Researcher: The target is a 4'-phosphopantetheinyl transferase domain-containing protein: MPLVRDEFIKPDVRLAVWRLTEAVEDFVVPRQLDLSMMRSDSRKCEVLAIYALLAHMTGRDGLLIDHDETGRPSVPGWKLGISHTKGWAALIMSKMRTVAIDIEYQSERVARVSDRFLRPDEKRGTVSCQLISWSAKETVYKLLSEENLQFSEMRLKTFEESDQGVVEVEDLKKPKSVMVNFELNKDYVLTYAVE

The starting binder is a nanobody, numbered sequentially along its chain: QVQLVESGGGLVQAGGSLRLSCAASGFTATIEVMAWYRQAPGKEREWVAAIFLEFGTIRYADSVKGRFTISRDNAKNTVYLQMNSLKPEDTAVYYCNVKARPKFDPQESYWGQGTQVTVSA

Predicted starting complex, target first:
């Protein structure tokens, strides 16, 4: 079963995760979706998994994902957060709340480049904390897409490494804080935020 | 080295058509958006059309909707703008814009040198 997670994190917010194992031909392709824009079967599968999640979570077929000028995704009647990474696709949705999500497969690559996204006051000693930090900043970037935030414009408060928790991220461009939920397991880091 | 090369501009009578091309090369980062902008003399550069590559979403400015079509070559990083039913107010320098994002880095925006489109009455 490729659907490995499906839950309401609030009564009006649903989150689901799909494990990518399929070939393109294993998916039901939405009739109006044009896959010719994607250069590889891997990318096609990632997109089709998101549409499979959407159909599952809404009970409707034929919805097509649209984007505004800042790249924020939606379908009629729902606000969306979308993320996909090697082997995984994630969708968060709400009828009323602004939502964002980020999923990152486990990899030590983040340690080699942590200086690119961490402020000097945000040093993190473990790969897991660095990946959570990256994912949290991605979630805030997407949640506040109209601001086009730079990494230096987001400040992480301290947090404890655990299999789940919350990190506060300060928006320094238009001062406010975002509470980002995180989850860590052997396969991925998942972060999400709801406003 | 990243390069954007526009072509296909020229002089055309009102009601005519032109097809612009933008060949994108040298990108190692994931291209996220391919877009066309234009700038008429004495005016601010304005957005015309875009493709958001993650899901293939296409958007148009209201002033060109129904007349212009943006498309992409599946095998190449080339974006096109088919411009039909051209009007004198479409006269501008047309710029290709590509937004790309390396993993763990901010999104970067790249611009071509522009191609002139002139629509005579």
């Amino acid at each position: 079963m490729p659907l490995v997670r499906d839950e309401f994190i609030k009564p009006d917010v649903r989150l689901a995760v799909w494990r990518l194992t399929e070939a393109v031909e294993d998916f039901v392709v939405p009739r109006q979706l044009d896959l010719s824009m994607m250069r590889s079967d891997s990318r096609k599968c990632e997109v089709l998994a998101i549409y499979a999640l959407l159909a599952h979570m809404t009970g409707r077929d034929g919805l097509l994902i649209d984007h505004d000028e800042t790249g924020r995704p939606s379908v009629p009647g729902w606000k969306l957060g979308i993320s996909h990474t090697k082997g995984w696709a994630a969708l968060i949705m709400s009828k009323m709340r602004t939502v964002a999500i980020d999923i990152e497969y486990q990899s030590e690559r983040v340690a080699r480049v942590s200086d690119r996204f961490l402020r000097p006051d945000e040093k993190r000693g473990t790969v897991s904390c660095q990946l959570i930090s990256w994912s949290a900043k991605e979630t805030v970037y997407k949640l506040l897409s109209e601001e086009n935030l730079q990494f230096s414009e987001m400040r992480l408060k301290t947090f404890e490494e655990s299999d789940q928790g919350v990190v506060e991220v300060e928006d320094l461009k238009k001062p406010k804080s975002v509470m980002v939920n995180f989850e860590l397991n052997k396969d991925y880091v998942l972060t999400y935020a709801v406003e | 080295q990243v390069q954007l090369v526009e072509s296909g501009g020229g002089l055309v009578q009102a009601g005519g058509s032109l097809r612009l091309s933008c060949a994108a090369s040298g990108f190692t980062a994931t291209i996220e958006v391919m877009a066309w902008y234009r700038q008429a003399p004495g005016k601010e550069r304005e957005w015309v059309a875009a493709i958001f590559l993650e899901f293939g979403t296409i958007r148009y400015a209201d002033s060109v909707k129904g007349r212009f079509t943006i498309s992409r070559d599946n095998a190449k990083n080339t974006v096109y703008l088919q411009m039909n039913s051209l009007k004198p107010e479409d006269t501008a320098v047309y710029y290709c814009n590509v937004k790309a994002r390396p993993k763990f880095d901010p999104q970067e925006s790249y611009w071509g040198q522009g191609t002139q489109v002139t629509v005579s009455a």

Where does it sit?

Modeller: Its CDR2 loop meets the target around Val47, His67 and His84, while CDR3 reaches helices bearing target Arg109, Trp134 and Glu138. Every structure and effect here is predicted, with no binding measurements involved.

Researcher: Binder Gly56, in CDR2, grazes target Met37. Is binding gained or reduced with Gly56→Pro?

Modeller: Reduced, in the prediction. Proline packs against target Met37 and Met38, but its rigid backbone may suit this loop poorly.

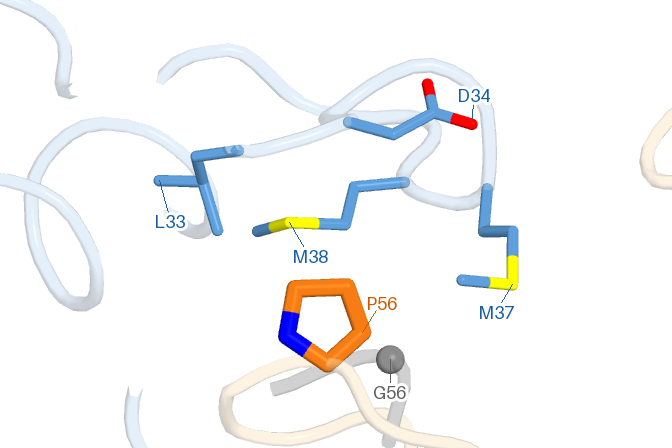
Gly56→Pro near target Met37 and Met38, with the old side chain gray, the new one orange and target residues blue. These views use one predicted model apiece and draw its polar contacts as dashes; some don't hold up in repeat predictions, and the text doesn't count them.

Researcher: Binder Phe55, also in CDR2, nestles among target Val47, Ile50, Tyr51, Ile65, His67 and Ile82. Does Phe55→His improve binding?

Modeller: No, predicted binding worsens. Histidine hydrogen-bonds to target His67 and, through the backbone, Tyr51, but loses Val47 and Ile50. This greasy pocket probably disfavors a polar ring.

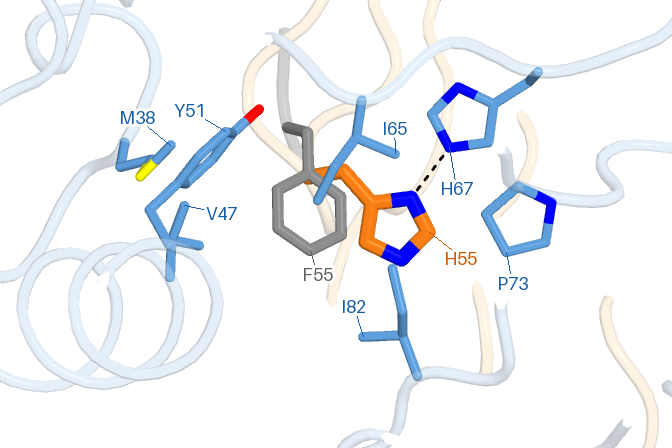
Phe55→His among target Val47, Tyr51, Ile65, His67 and Ile82.

Researcher: CDR2's Phe52 rests on target Glu69 and Gly71. Where does Phe52→Trp land relative to the baseline?

Modeller: On par, as modelled. The larger ring also reaches target His67, while binder Lys103 loses its salt bridge to target Glu104. Either aromatic seems to fit.

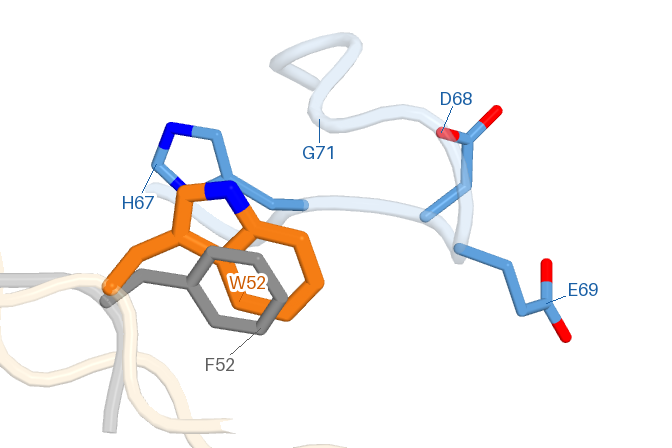
Phe52→Trp beside target His67, Glu69 and Gly71.

Researcher: Binder Arg101, in CDR3, forms a salt bridge with target Glu138. Is Arg101→Gly tolerated without loss of affinity?

Modeller: No, predicted affinity falls. The binder can no longer be placed confidently, which suggests the charge pair helps anchor it.

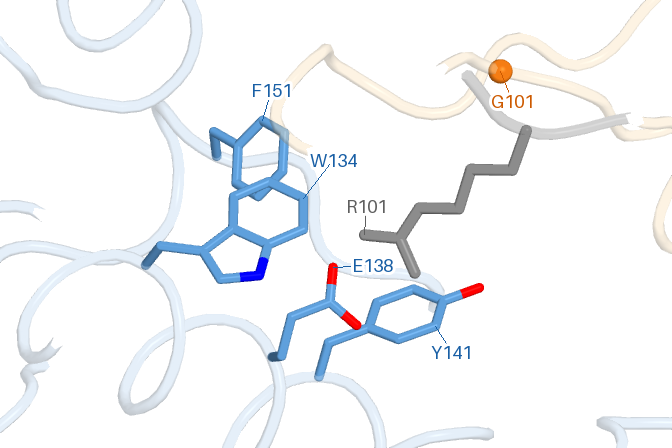
Arg101→Gly near target Trp134, Glu138 and Tyr141.

Researcher: Back to binder Phe55 in its hydrophobic pocket. What is the expected outcome of Phe55→Leu?

Modeller: Probably unchanged binding. Leucine keeps target Val47, Ile65 and His67, and binder Glu54 switches its hydrogen bond from target His84 to His67. Taken with the histidine result, nonpolar character seems to matter more than a ring.

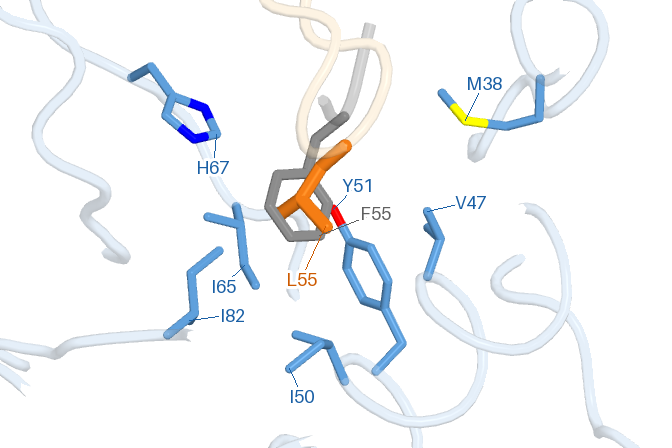
Phe55→Leu among target Val47, Ile65, His67 and Ile82.

Researcher: Would you expect Phe52→Gly, removing the ring that lies on target Glu69 and Gly71, to loosen the binder's hold?

Modeller: Yes, the computed hold loosens, and no reliable binding arrangement emerges. Since tryptophan serves here, a broad side chain probably supplies needed packing.

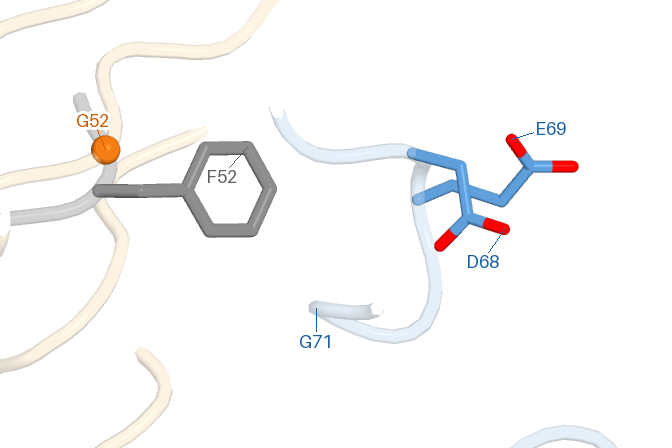
Phe52→Gly beside target Asp68, Glu69 and Gly71.

Researcher: Is binding gained or reduced when Arg101→Val replaces the binder's partner for target Glu138?

Modeller: The prediction is reduced binding, again with uncertain placement. Valine, like glycine, lacks arginine's reach and charge, the likely shared problem.

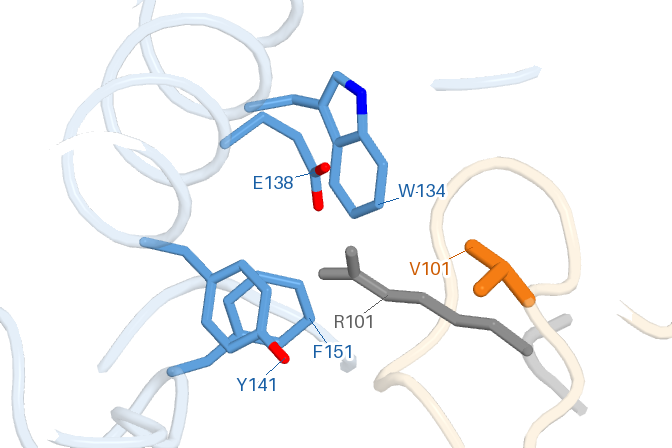
Arg101→Val near target Trp134, Glu138 and Tyr141.

Researcher: CDR3's Asp105 packs against target Arg116 and forms a salt bridge with it. Does Asp105→Ser improve binding?

Modeller: No, it's predicted to be roughly neutral. Serine only brushes target Arg116, Trp134 and Phe151. Binder Lys103 gains a backbone hydrogen bond to target Arg116, perhaps compensating.

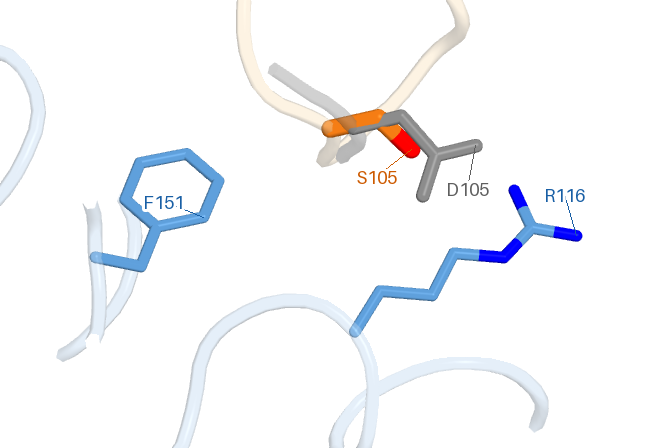
Asp105→Ser near target Arg116 and Phe151.

Researcher: CDR3's Phe104 sits against target Arg109, Val110, Val113, Phe117 and Trp134. Where does Phe104→Asn land?

Modeller: Below the baseline in predicted binding. Asparagine retains only target Val113, probably being too small and polar for this pocket. Binder Gln107 gains a hydrogen bond to target Tyr141, but binder Lys103 loses target Glu104 and approaches the like-charged Arg109.

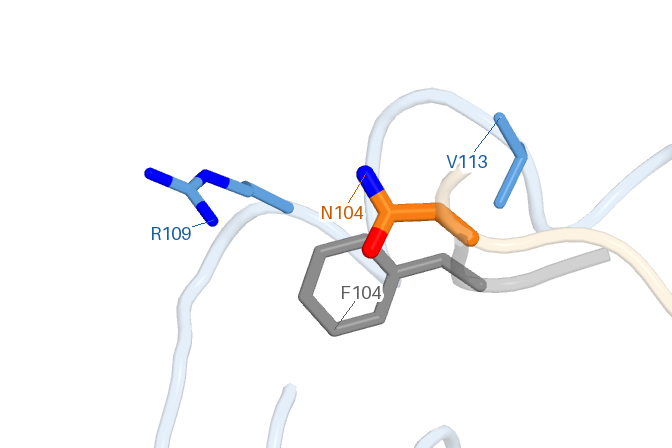
Phe104→Asn near target Arg109 and Val113, with the old binder overlaid on the new pose.

Researcher: CDR2's Leu53 makes no lasting target contact. Is Leu53→Pro tolerated?

Modeller: Yes, with modelled affinity about unchanged. Proline just skims target Met37 and Met38, so this side chain seems to contribute little.

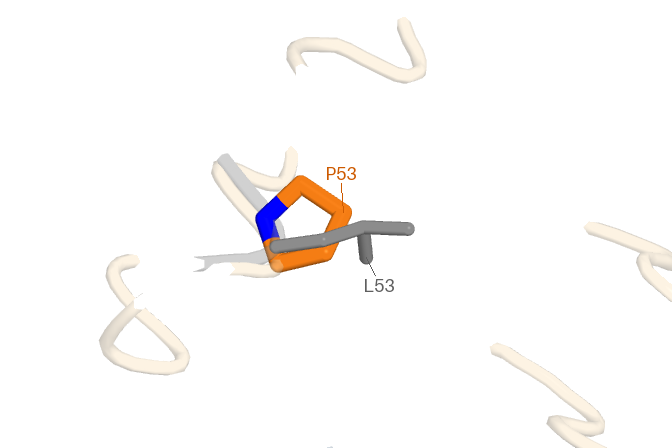
Leu53→Pro, with no target residue close enough to draw.

Researcher: CDR3's Gln107 lightly touches target Tyr141. What should we expect from Gln107→Arg?

Modeller: Probably improved binding, so this design replaces the starting one as the baseline. Arginine packs on target Tyr141 and forms a salt bridge with Glu138, while binder Arg101 gains one with target Asp102. This acidic patch apparently has room for another positive charge.

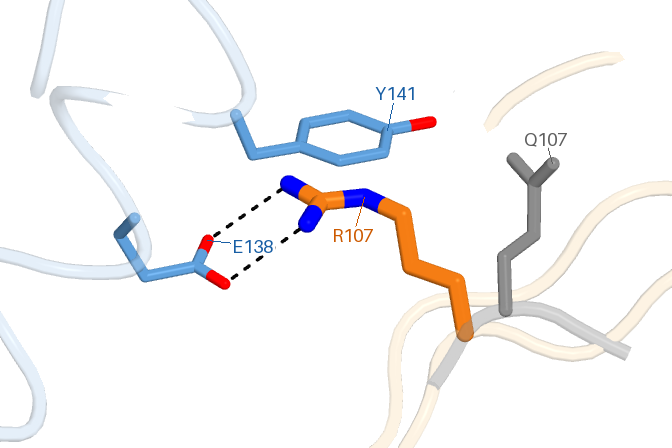
Gln107→Arg beside target Glu138 and Tyr141.

Researcher: In this baseline, binder Phe104 touches its earlier partners plus target Leu131. Would Phe104→Tyr loosen the hold?

Modeller: No, the predicted hold is about the same. Tyrosine keeps all those contacts. Unlike asparagine, it preserves the large ring that likely fills the pocket.

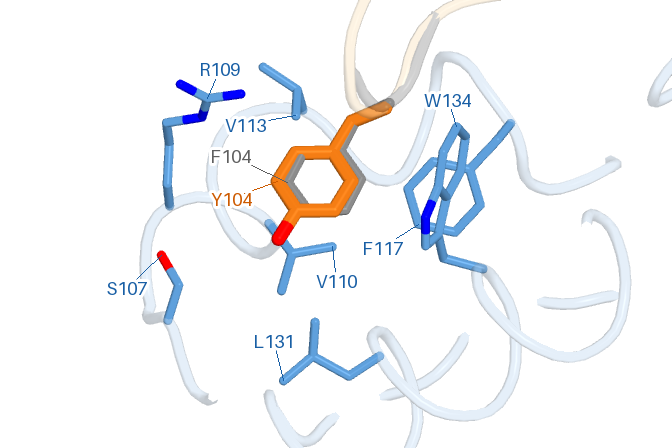
Phe104→Tyr among target Arg109, Val110, Val113, Phe117, Leu131 and Trp134.

Researcher: CDR3's Lys103 pairs with target Glu104 and packs on target Arg109. Is binding gained or reduced with Lys103→Asp?

Modeller: Reduced, by the computation. Aspartate forms a salt bridge with target Arg109 instead, and binder Asp105 gains packing on target Arg116. These apparently cannot offset losing the lysine and bringing a negative charge near target Glu104.

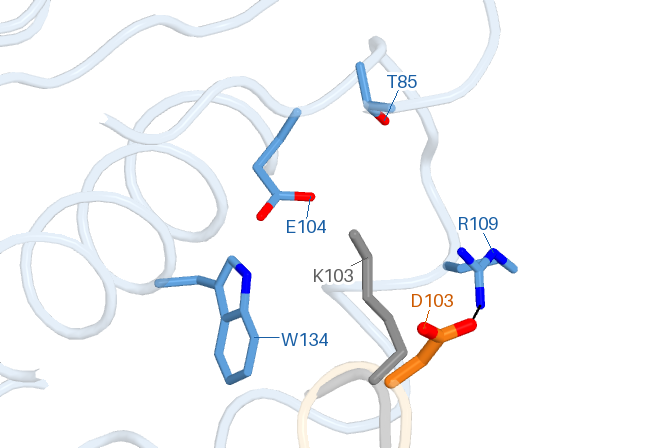
Lys103→Asp near target Glu104, Arg109 and Trp134.

Researcher: CDR2's Glu54 packs on and hydrogen-bonds to target His84. Does Glu54→Gly improve binding?

Modeller: No, the predicted effect is roughly neutral. Glycine gives up target His84 and makes a backbone hydrogen bond to target Arg43, possibly an even trade.

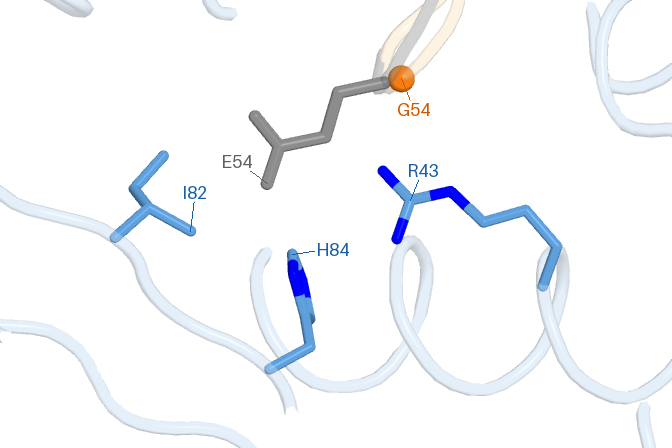
Glu54→Gly near target Arg43, Ile82 and His84.

Researcher: CDR3's Pro102 makes only glancing contact with target Trp134. Where does Pro102→Arg land?

Modeller: Above the baseline in the prediction, so it is carried forward with Arg107. The new arginine has no persistent target contact to explain this. Binder Arg101 and Lys103 now pack on target Trp134, though Arg101 loses target Asp102. Removing proline may let the loop settle differently.

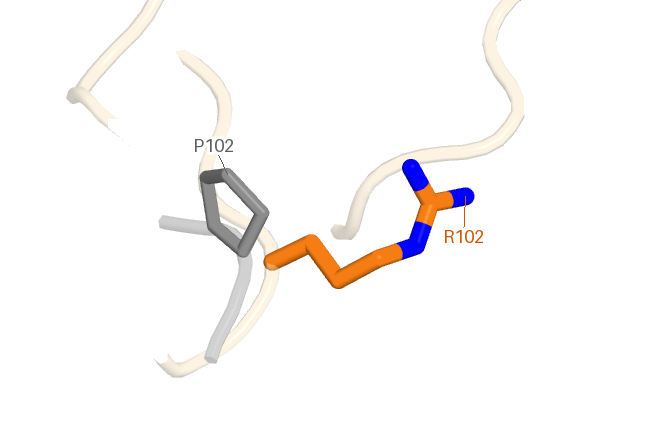
Pro102→Arg, with no target residue near enough to show.

Researcher: CDR2's Arg59 forms a salt bridge with target Asp66, packs on target His67 and hydrogen-bonds to its backbone. Is Arg59→Asn tolerated without loss of affinity?

Modeller: Yes, and predicted affinity even improves, making this the baseline. Asparagine keeps only the hydrogen bond to the backbone of target His67. The contacts don't explain the gain, though a shorter side chain may be easier to hold in place.

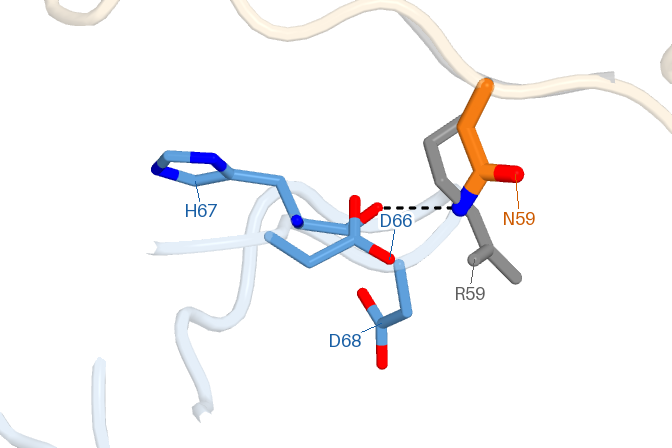
Arg59→Asn beside target Asp66, His67 and Asp68.

Researcher: Which design is best overall?

Modeller: The one combining Gln107→Arg, Pro102→Arg and Arg59→Asn. It is predicted to bind far better than the start, with a confidently modelled interface. Its sequence is: QVQLVESGGGLVQAGGSLRLSCAASGFTATIEVMAWYRQAPGKEREWVAAIFLEFGTINYADSVKGRFTISRDNAKNTVYLQMNSLKPEDTAVYYCNVKARRKFDPRESYWGQGTQVTVSA

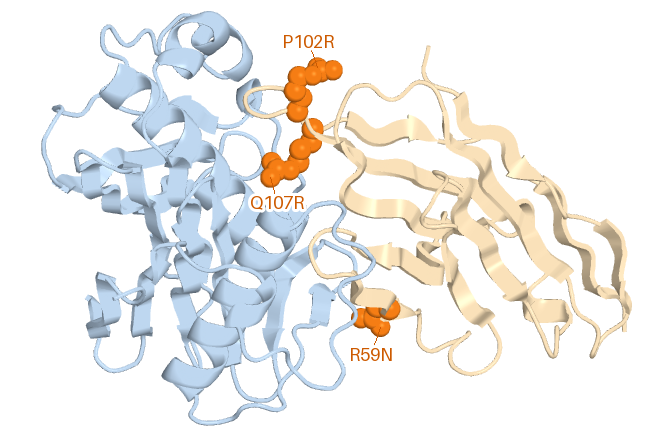
The final complex, with the target pale blue, the binder pale orange and side chains that differ from the start as orange spheres.

Researcher: So what does this target want from a binder?

Modeller: The predictions favor filling its hydrophobic pockets: phenylalanine or leucine at binder position 55, against target Val47 and Ile65, and phenylalanine or tyrosine at 104, against target Val113 and Trp134. Binder position 52 suits a broad aromatic over target Glu69 and Gly71.

They also favor long, positive CDR3 side chains, with binder Arg101 and Arg107 meeting target Glu138 and binder Lys103 meeting target Glu104. Arginine is preferred to proline at binder position 102, and asparagine to arginine at 59, for less certain reasons. Binder positions 53, 54 and 105 each accept the substitution tried.

The changes to avoid, on these predictions, are histidine at binder position 55, asparagine at 104, glycine at 52, proline at 56, and removing the positive charge at 101 or reversing it at 103.